A lone tryptophan, set in a helix among leucines, marks this site on an HTH merR-type domain-containing protein. A glutamine-rich helix and loops bearing aspartates complete the surface. The binder is a nanobody, and both chains are numbered sequentially, without an antibody scheme. Every structure and binding outcome here is a computed prediction, not a measurement.

Target: MYIGEIARLAGTSPKALRHYEALGLLGDVRRSGAYRVYTQQDLAQVRLIRQAQALGFRLAELLPILAGDDTDWAALSQHIAAKRAQVRQDIARLRQLDAQLGDIDAEIHDCLARQRQQAA

Starting nanobody: QVQLQESGGGLVQPGGSLRLSCAASGFDINLSFMYWVRQAPEKGLEWVSTIILAIGLIYYADSVKGRFTVSRDNAKNTLYLQMNSLKPEDAAQYYCAKGKGGFSHGDYPYRGQGTQVTVSS

The predicted pose of the binder on its target:
Amino acid sequence: MYIGEIARLAGTSPKALRHYEALGLLGDVRRSGAYRVYTQQDLAQVRLIRQAQALGFRLAELLPILAGDDTDWAALSQHIAAKRAQVRQDIARLRQLDAQLGDIDAEIHDCLARQRQQAA
Amino acid sequence: QVQLQESGGGLVQPGGSLRLSCAASGFDINLSFMYWVRQAPEKGLEWVSTIILAIGLIYYADSVKGRFTVSRDNAKNTLYLQMNSLKPEDAAQYYCAKGKGGFSHGDYPYRGQGTQVTVSS
């Protein structure tokens, strides 16, 4: 299949596929004359890359997993640990923001309750 | 040494079923990208499935999706291909393969001798 069809089937663009190739994430893409030719196995590879991107992995983090002679599971584990640490920092920051908003809202409700009692 | 041995091929009627086995030694199938590929007479290798057991992902070619299912037995370091609703176009020499990392471009240097599947009408 040509670049337009694999892009459509994978839910991506020809530009993204050329980017994956340039980064070495697709390996050596076969050609028929001037045109790139993709297989269903290439489609499975593109879908794997897109699933990893949806989890927040950068494309550069995927290269040592996909391109080596054997999959470097230790490197993948290190990248996952780093991603989890970043996510935990974001969760902590968002929890602090939620607590700050809760404190503001509680003060507003206290003020409104005093206002209603004074009116009563 | 990386070694792969396929078995379980045979003659089956259209609509029949077979289960292929891939016994691996010299590496852990859970720590590799594994593939099923097949070769019909006078044709090149056709990709059937990509298996990444460490993360539980299995991809199938459209021609076999819904009919073929991959499974494993970790105690035996063995990968299986359950083939149901077999068609004449499924007749081929079947190979399991270990990837060089997460790529293959139709070049499967780590594969066994294969096992023949014949579907007679």
């Amino acid at each position: 299949m040509y670049i337009g069809e694999i892009a459509r089937l994978a839910g991506t663009s020809p530009k993204a596929l050329r980017h994956y190739e340039a980064l070495g994430l697709l390996g050596d893409v076969r050609r028929s004359g001037a045109y790139r030719v993709y297989t269903q196995q290439d489609l499975a590879q593109v879908r794997l890359i897109r699933q990893a991107q949806a989890l927040g992995f950068r494309l550069a983090e995927l290269l040592p997993i996909l391109a080596g002679d054997d999959t470097d599971w230790a490197a993948l584990s290190q990248h996952i640990a780093a991603k989890r640490a970043q996510v935990r920092q974001d969760i902590a920051r968002l929890r602090q923001l939620d607590a700050q908003l809760g404190d503001i809202d509680a003060e507003i409700h206290d003020c409104l309750a005093r206002q209603r009692q004074q009116a009563a | 040494q990386v070694q792969l041995q396929e078995s379980g091929g045979g003659l089956v009627q259209p609509g029949g079923s077979l289960r292929l086995s891939c016994a691996a030694s010299g590496f852990d199938i859970n720590l590799s990208f594994m593939y099923w590929v097949r070769q019909a007479p006078e044709k090149g290798l056709e990709w059937v499935s990509t298996i990444i057991l460490a993360i539980g992902l299995i991809y199938y070619a459209d021609s076999v999706k819904g009919r073929f299912t991959v499974s494993r037995d970790n105690a035996k370091n063995t990968l299986y291909l359950q083939m149901n609703s077999l068609k004449p176009e499924d007749a081929a020499q079947y190979y399991c393969a270990k990837g060089k990392g997460g790529f293959s471009h139709g070049d499967y240097p780590y594969r066994g001798q294969g096992t023949q599947v014949t579907v007679s009408s």

Edits always refer to the binder. Each mutant is compared with the baseline, the best design so far.

Problem: Binder His105, in CDR3, lies against target Gly27 and Asp28 and hydrogen-bonds with Asp28 and Arg30. Say what H105S does to predicted affinity.

Solution: It leaves it about unchanged, and the baseline stays. Serine holds no steady contact, which suggests that the histidine's contacts are dispensable.

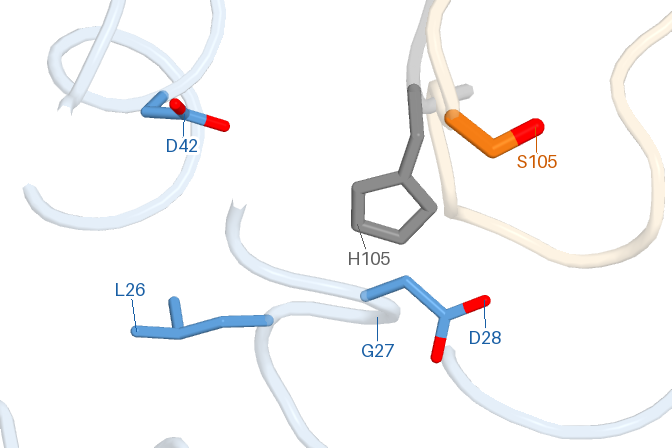
H105S near target Gly27 and Asp28, with the old side chain gray, the new one orange and target residues blue. The close-ups each come from a single predicted structure, whose polar contacts are dashed; the discussion ignores those that don't recur across predictions.

Problem: Binder Phe103, in CDR3, nestles among target Leu25, Leu26, Gln45, Leu66 and Ala67. What does F103W do to affinity?

Solution: Predicted affinity hardly moves, and the edit is dropped. Tryptophan rests against target Gln41, Ala44 and Gln45, while binder Ser104 gains a backbone hydrogen bond to Gln41, perhaps an even trade.

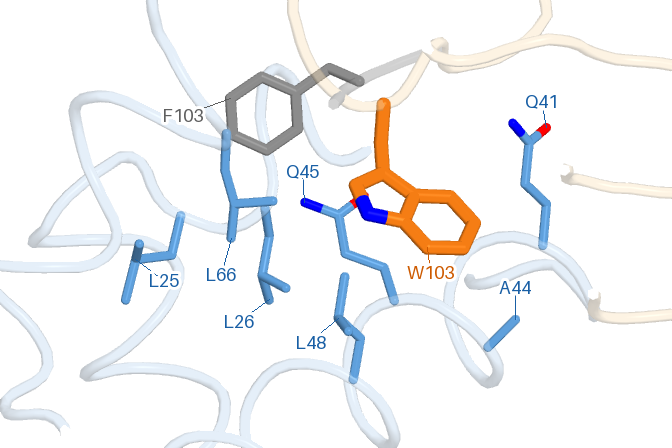
F103W among target Leu25, Gln41, Gln45 and Leu66.

Problem: Binder Leu31 (CDR1) touches target Trp73 and hydrogen-bonds to it through the backbone. Binder Tyr59 (CDR2) covers target Ala44 and Leu48 and hydrogen-bonds to Gln51. Is L31I/Y59N tighter or looser than the baseline?

Solution: Far looser, by prediction, and the binder cannot be placed confidently. Losing the aromatic ring may be costly, but neither edit is tested alone.

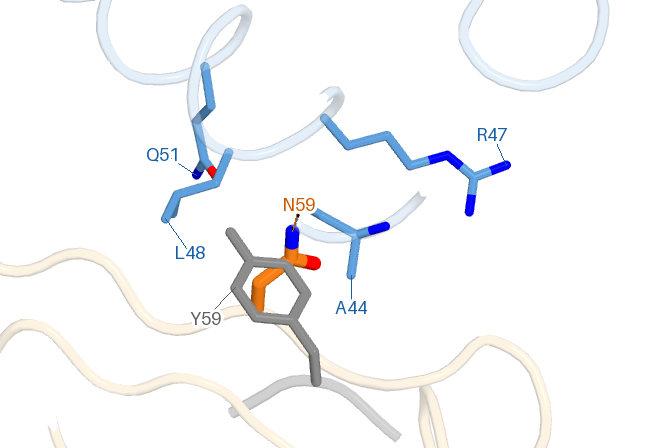
Y59N beside target Ala44, Leu48 and Gln51.

Problem: In CDR3, Lys100 leans on target Asp69, while Ser104 grazes target Gln41 and Gly106 grazes target Arg30 and Gln41. How would binding shift with K100T/S104M/G106Y?

Solution: It is predicted to stay about level, so nothing is kept. Met104 meets target Gln41 and Gln45, and Tyr106 hydrogen-bonds to target Asp42. Thr100 scarcely reaches Asp69 and binder His105 leaves target Gly27, possibly cancelling those gains.

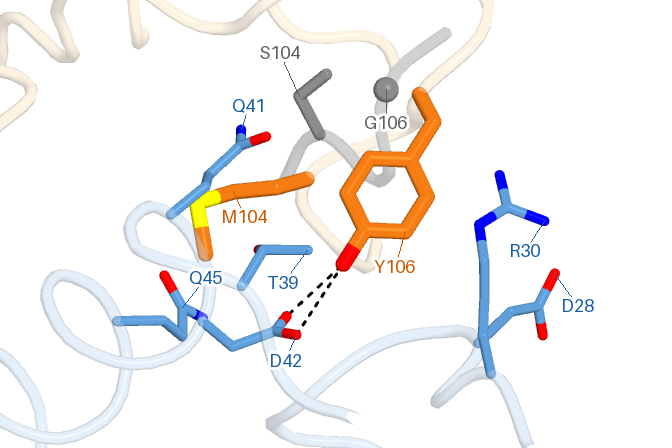
S104M/G106Y near target Gln41, Asp42 and Gln45.

Problem: Binder Leu31 sits against target Trp73. Say what L31Y does to affinity.

Solution: Computed affinity is much the same, and leucine stays. Tyrosine preserves both the packing and the backbone hydrogen bond, so a larger ring apparently fits without adding much.

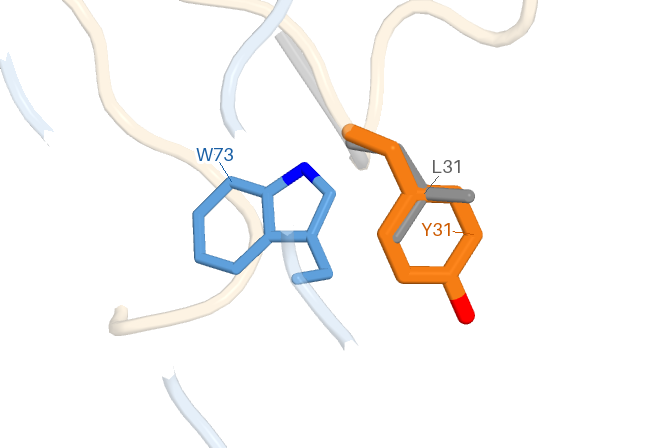
L31Y beside target Trp73.

Problem: Binder Ala54 (CDR2) touches target Trp73, and binder Ser104 and Gly106 skim target Gln41. What does A54D/S104D/G106D do to affinity?

Solution: It sharply reduces predicted affinity, leaving no reliable pose. A carboxylate may suit the tryptophan poorly, or the target's aspartates may repel the added acids. These possibilities cannot be separated here.

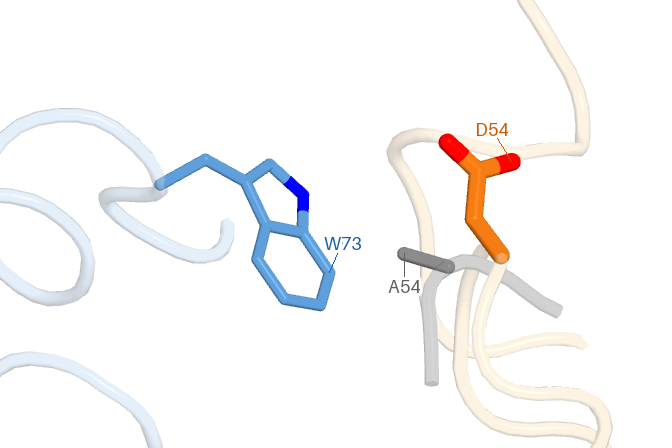
A54D near target Trp73, with the mutant laid onto the earlier design's pose.

Problem: Binder Ser32, in CDR1, only brushes target Trp73. Is S32R a tighter or a looser binder than the baseline?

Solution: Neither, by prediction, so serine stays. Arginine forms a salt bridge with target Asp70, but the cost of desolvating and ordering it may absorb the benefit.

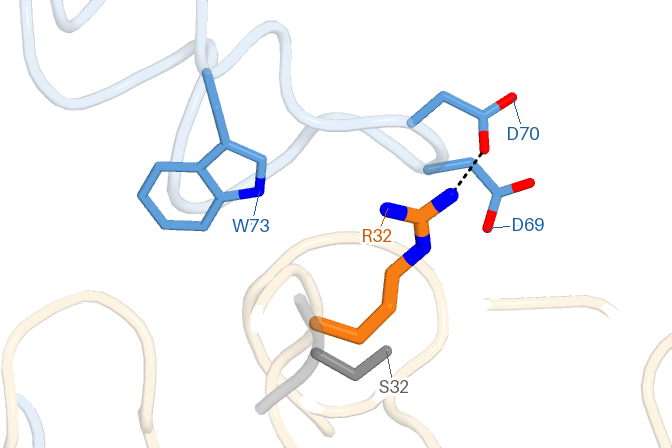
S32R near target Asp69, Asp70 and Trp73.

Problem: Binder Tyr59 contacts target Ala44, Leu48 and Gln51, and Tyr108 (CDR3) hydrogen-bonds to target Gln41. How would binding shift with Y59L/Y108H?

Solution: It is predicted to weaken greatly, with no trustworthy placement. A second large loss involving Tyr59 hints that its ring matters, although the edit at 108 could be responsible.

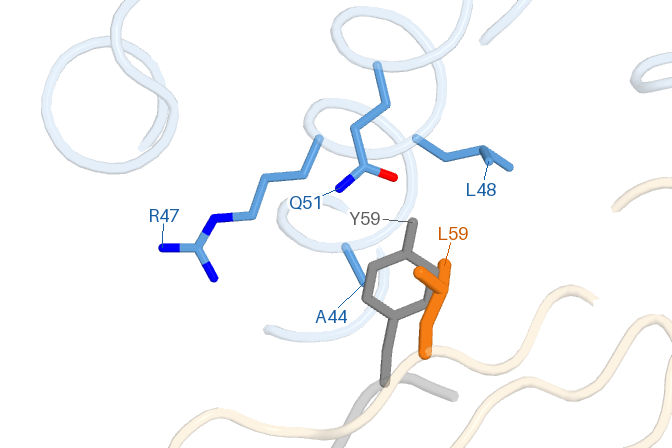
Y59L beside target Ala44, Leu48 and Gln51.

Problem: Binder Ser104 and Gly106 make only glancing contact around target Gln41. Say what S104N/G106K does to affinity.

Solution: It raises predicted affinity, and this mutant becomes the baseline. Lys106 forms a salt bridge with target Asp42, while Asn104 has no steady partner and binder His105 leaves target Gly27. Charge pairing is a plausible cause, though neither edit is isolated.

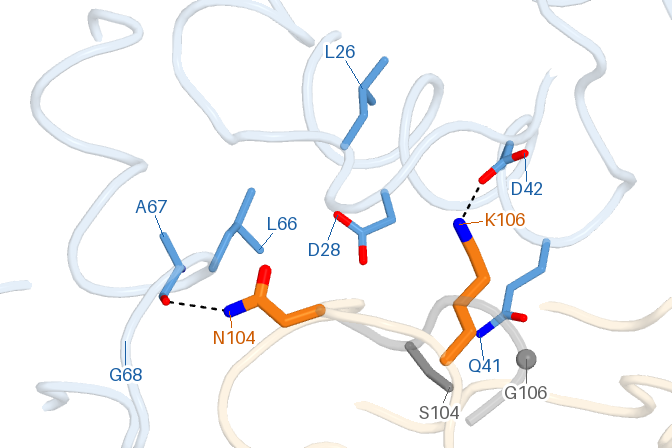
S104N/G106K near target Asp28, Gln41 and Asp42.

Problem: Binder Ile55, in CDR2, lightly touches target Leu48, Trp73 and Leu76. What does I55E do to affinity?

Solution: Predicted affinity falls steeply, and the pose becomes uncertain. This nonpolar patch probably cannot compensate a glutamate for the water it would shed.

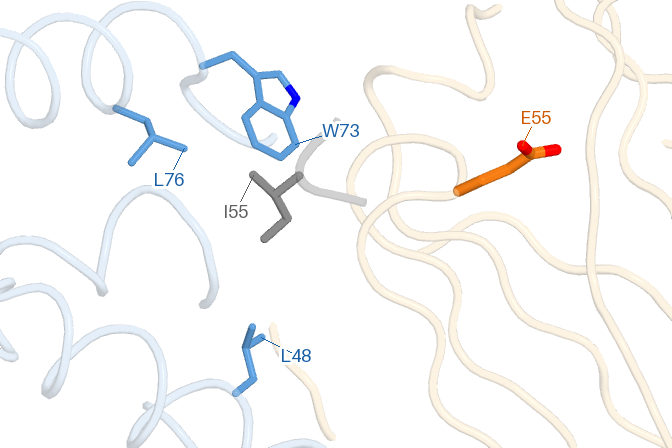
I55E near target Leu48, Trp73 and Leu76, with the mutant laid onto the earlier design's pose.

Problem: In CDR2, Ile52 presses against target Leu48 and Trp73, and Leu57 grazes target Leu48 and Gln51. Is I52T/L57I tighter or looser than the baseline?

Solution: Looser, as modelled. Neither new residue holds a steady contact, and binder Leu53 replaces Ala54 against Trp73. The smaller, more polar threonine may cover the patch less well, though L57I could contribute.

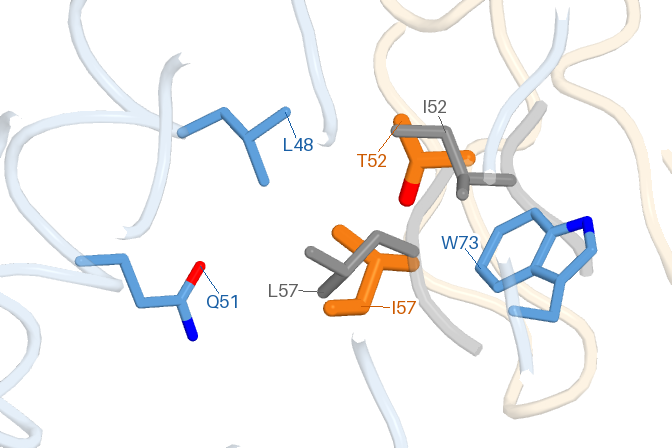
I52T/L57I near target Leu48, Gln51 and Trp73.

Problem: Binder Ile55 skims the tryptophan patch. In CDR3, Gly102 shares a backbone hydrogen bond with target Leu66, and Phe103 now rests on target Gln45. How would binding shift with I55L/G102A/F103I?

Solution: It is predicted to strengthen, and all three edits enter the baseline. Leu55 settles against target Trp73, and Ile103 against target Ala67. Ala102 touches Leu66, and its backbone bonds to Gln45. Binder Asn104 gains hydrogen bonds to target Asp28 and Gln41, while binder Phe33 leaves Leu66. Better fit is plausible, but no single edit can claim it.

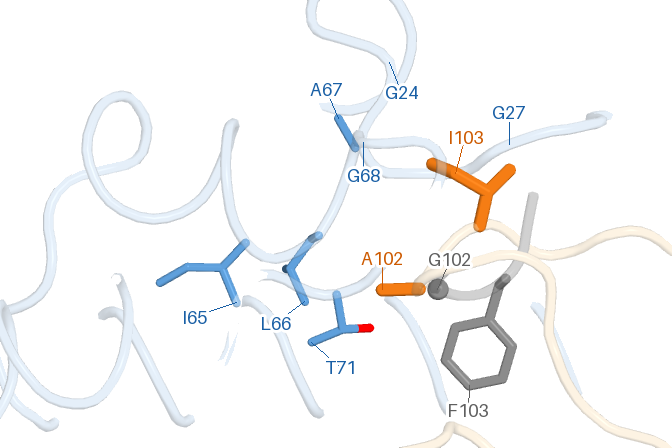
G102A/F103I near target Leu66, Ala67 and Gly68.

Problem: Binder Leu31 and Leu55 both lie against target Trp73. Say what L31K/L55I does to affinity.

Solution: It lowers predicted affinity. Both positions still touch Trp73, and binder Ile52 and Gly101 even gain contacts, so the contacts do not explain the loss.

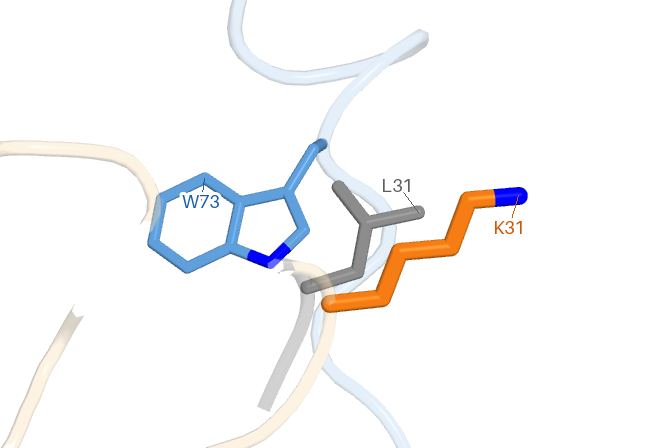
L31K beside target Trp73.

Problem: Binder Ser32 now has no steady partner, Tyr59 rests on target Ala44, and His105 brushes target Asp28. What does S32Q/Y59D/H105Y do to affinity?

Solution: It reduces computed affinity. Tyr105 makes packing contacts and hydrogen bonds with target Leu26, Gln41 and Asp42, but binder Asn104 loses its hold on Asp28 and Gln41. Gln32 hardly reaches target Asp70, and Asp59 only grazes Ala44. The losses at 59 and 104 may outweigh the new contacts.

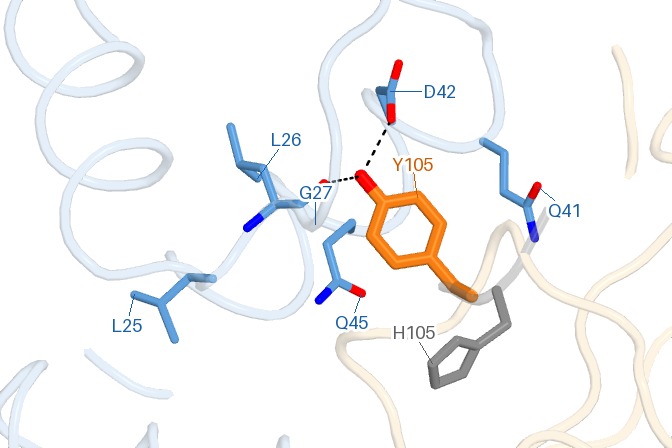
H105Y near target Leu26, Gln41, Asp42 and Gln45, with the old binder laid onto the new pose.

Problem: Binder Leu55 contacts target Trp73. Is L55Y tighter or looser than the baseline?

Solution: The prediction is looser. Tyrosine lies against target Leu76 instead, and binder Ile52 trades Trp73 for target Leu48. Reduced cover of the tryptophan is a likely cause, despite a new backbone hydrogen bond from binder Lys106 to target Asp28.

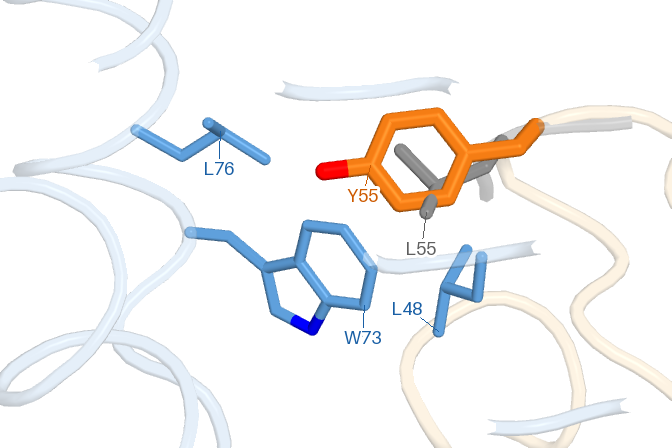
L55Y among target Leu48, Trp73 and Leu76.

Problem: Binder Ala102 touches target Leu66, and its backbone bonds to target Gln45. How would binding shift with A102G?

Solution: It is expected to strengthen, and this becomes the baseline. Glycine keeps the Gln45 bond and regains its backbone pairing with Leu66. Binder Gly101 pairs with target Gly68 again, and binder Phe33 and Ile52 return to target Leu66 and Leu48, respectively. Removing the methyl probably lets the backbones approach, suggesting that the earlier gain comes from I55L, F103I or both.

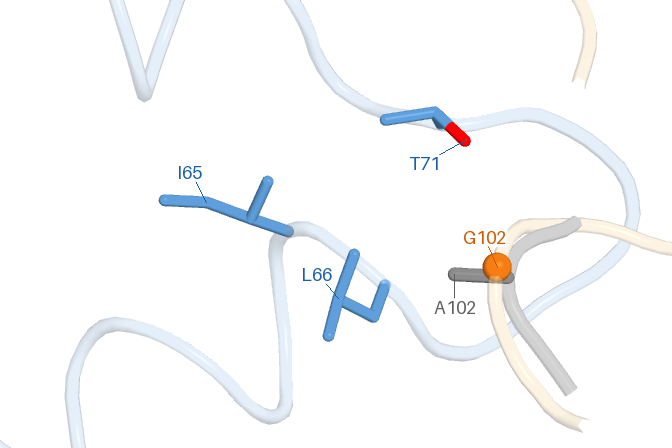
A102G near target Ile65, Leu66 and Thr71.

Problem: Binder Leu31 holds target Trp73, and binder Gly102 bonds to target Gln45 and Leu66. Say what L31N/G102I does to affinity.

Solution: It lowers predicted affinity greatly. Asn31 hydrogen-bonds to target Thr71 and Trp73, and Ile102 keeps both backbone bonds. Despite further polar gains, binder Phe33, Ile52 and Gly101 lose contacts with target Leu66, Trp73 and Asp69, respectively. Bulk at 102 may disturb its neighbours, or polarity at 31 may suit the tryptophan poorly.

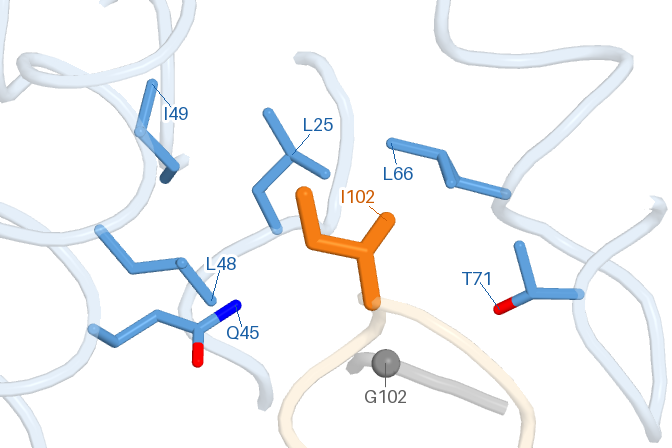
G102I among target Gln45, Leu48 and Leu66.

The best design overall carries I55L/F103I/S104N/G106K. Its interface is confidently modelled, and it is predicted to bind far better than the start.

Final nanobody: QVQLQESGGGLVQPGGSLRLSCAASGFDINLSFMYWVRQAPEKGLEWVSTIILALGLIYYADSVKGRFTVSRDNAKNTLYLQMNSLKPEDAAQYYCAKGKGGINHKDYPYRGQGTQVTVSS

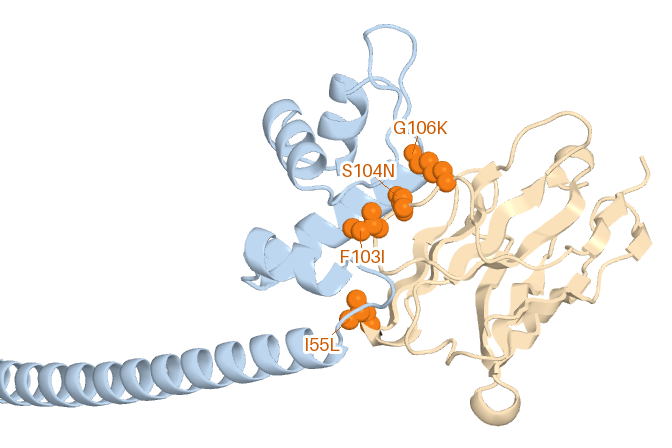
The final complex, with the target pale blue, the binder pale orange and side chains that differ from the start as orange spheres.

The predictions favor nonpolar cover for target Trp73 and Leu48, supplied by binder Leu31, Phe33, Ile52, Ala54 and Leu55. Tyrosine is tolerated at 31 but disfavored at 55. Along the glutamine-rich helix, binder Tyr59 and Tyr108 seem worth keeping, though that evidence comes from combined edits. Framework Trp47 and Asp62 also contact this helix but are untested.

In CDR3, the favored design uses glycines at 101 and 102 to pair with the target's backbone, isoleucine at 103 for packing and asparagine at 104 for hydrogen bonds. Lysines at 98 and 106 meet target Asp70 and Asp42. The predictions argue against charge beside the tryptophan, added acids facing this site, and anything larger than glycine at 102.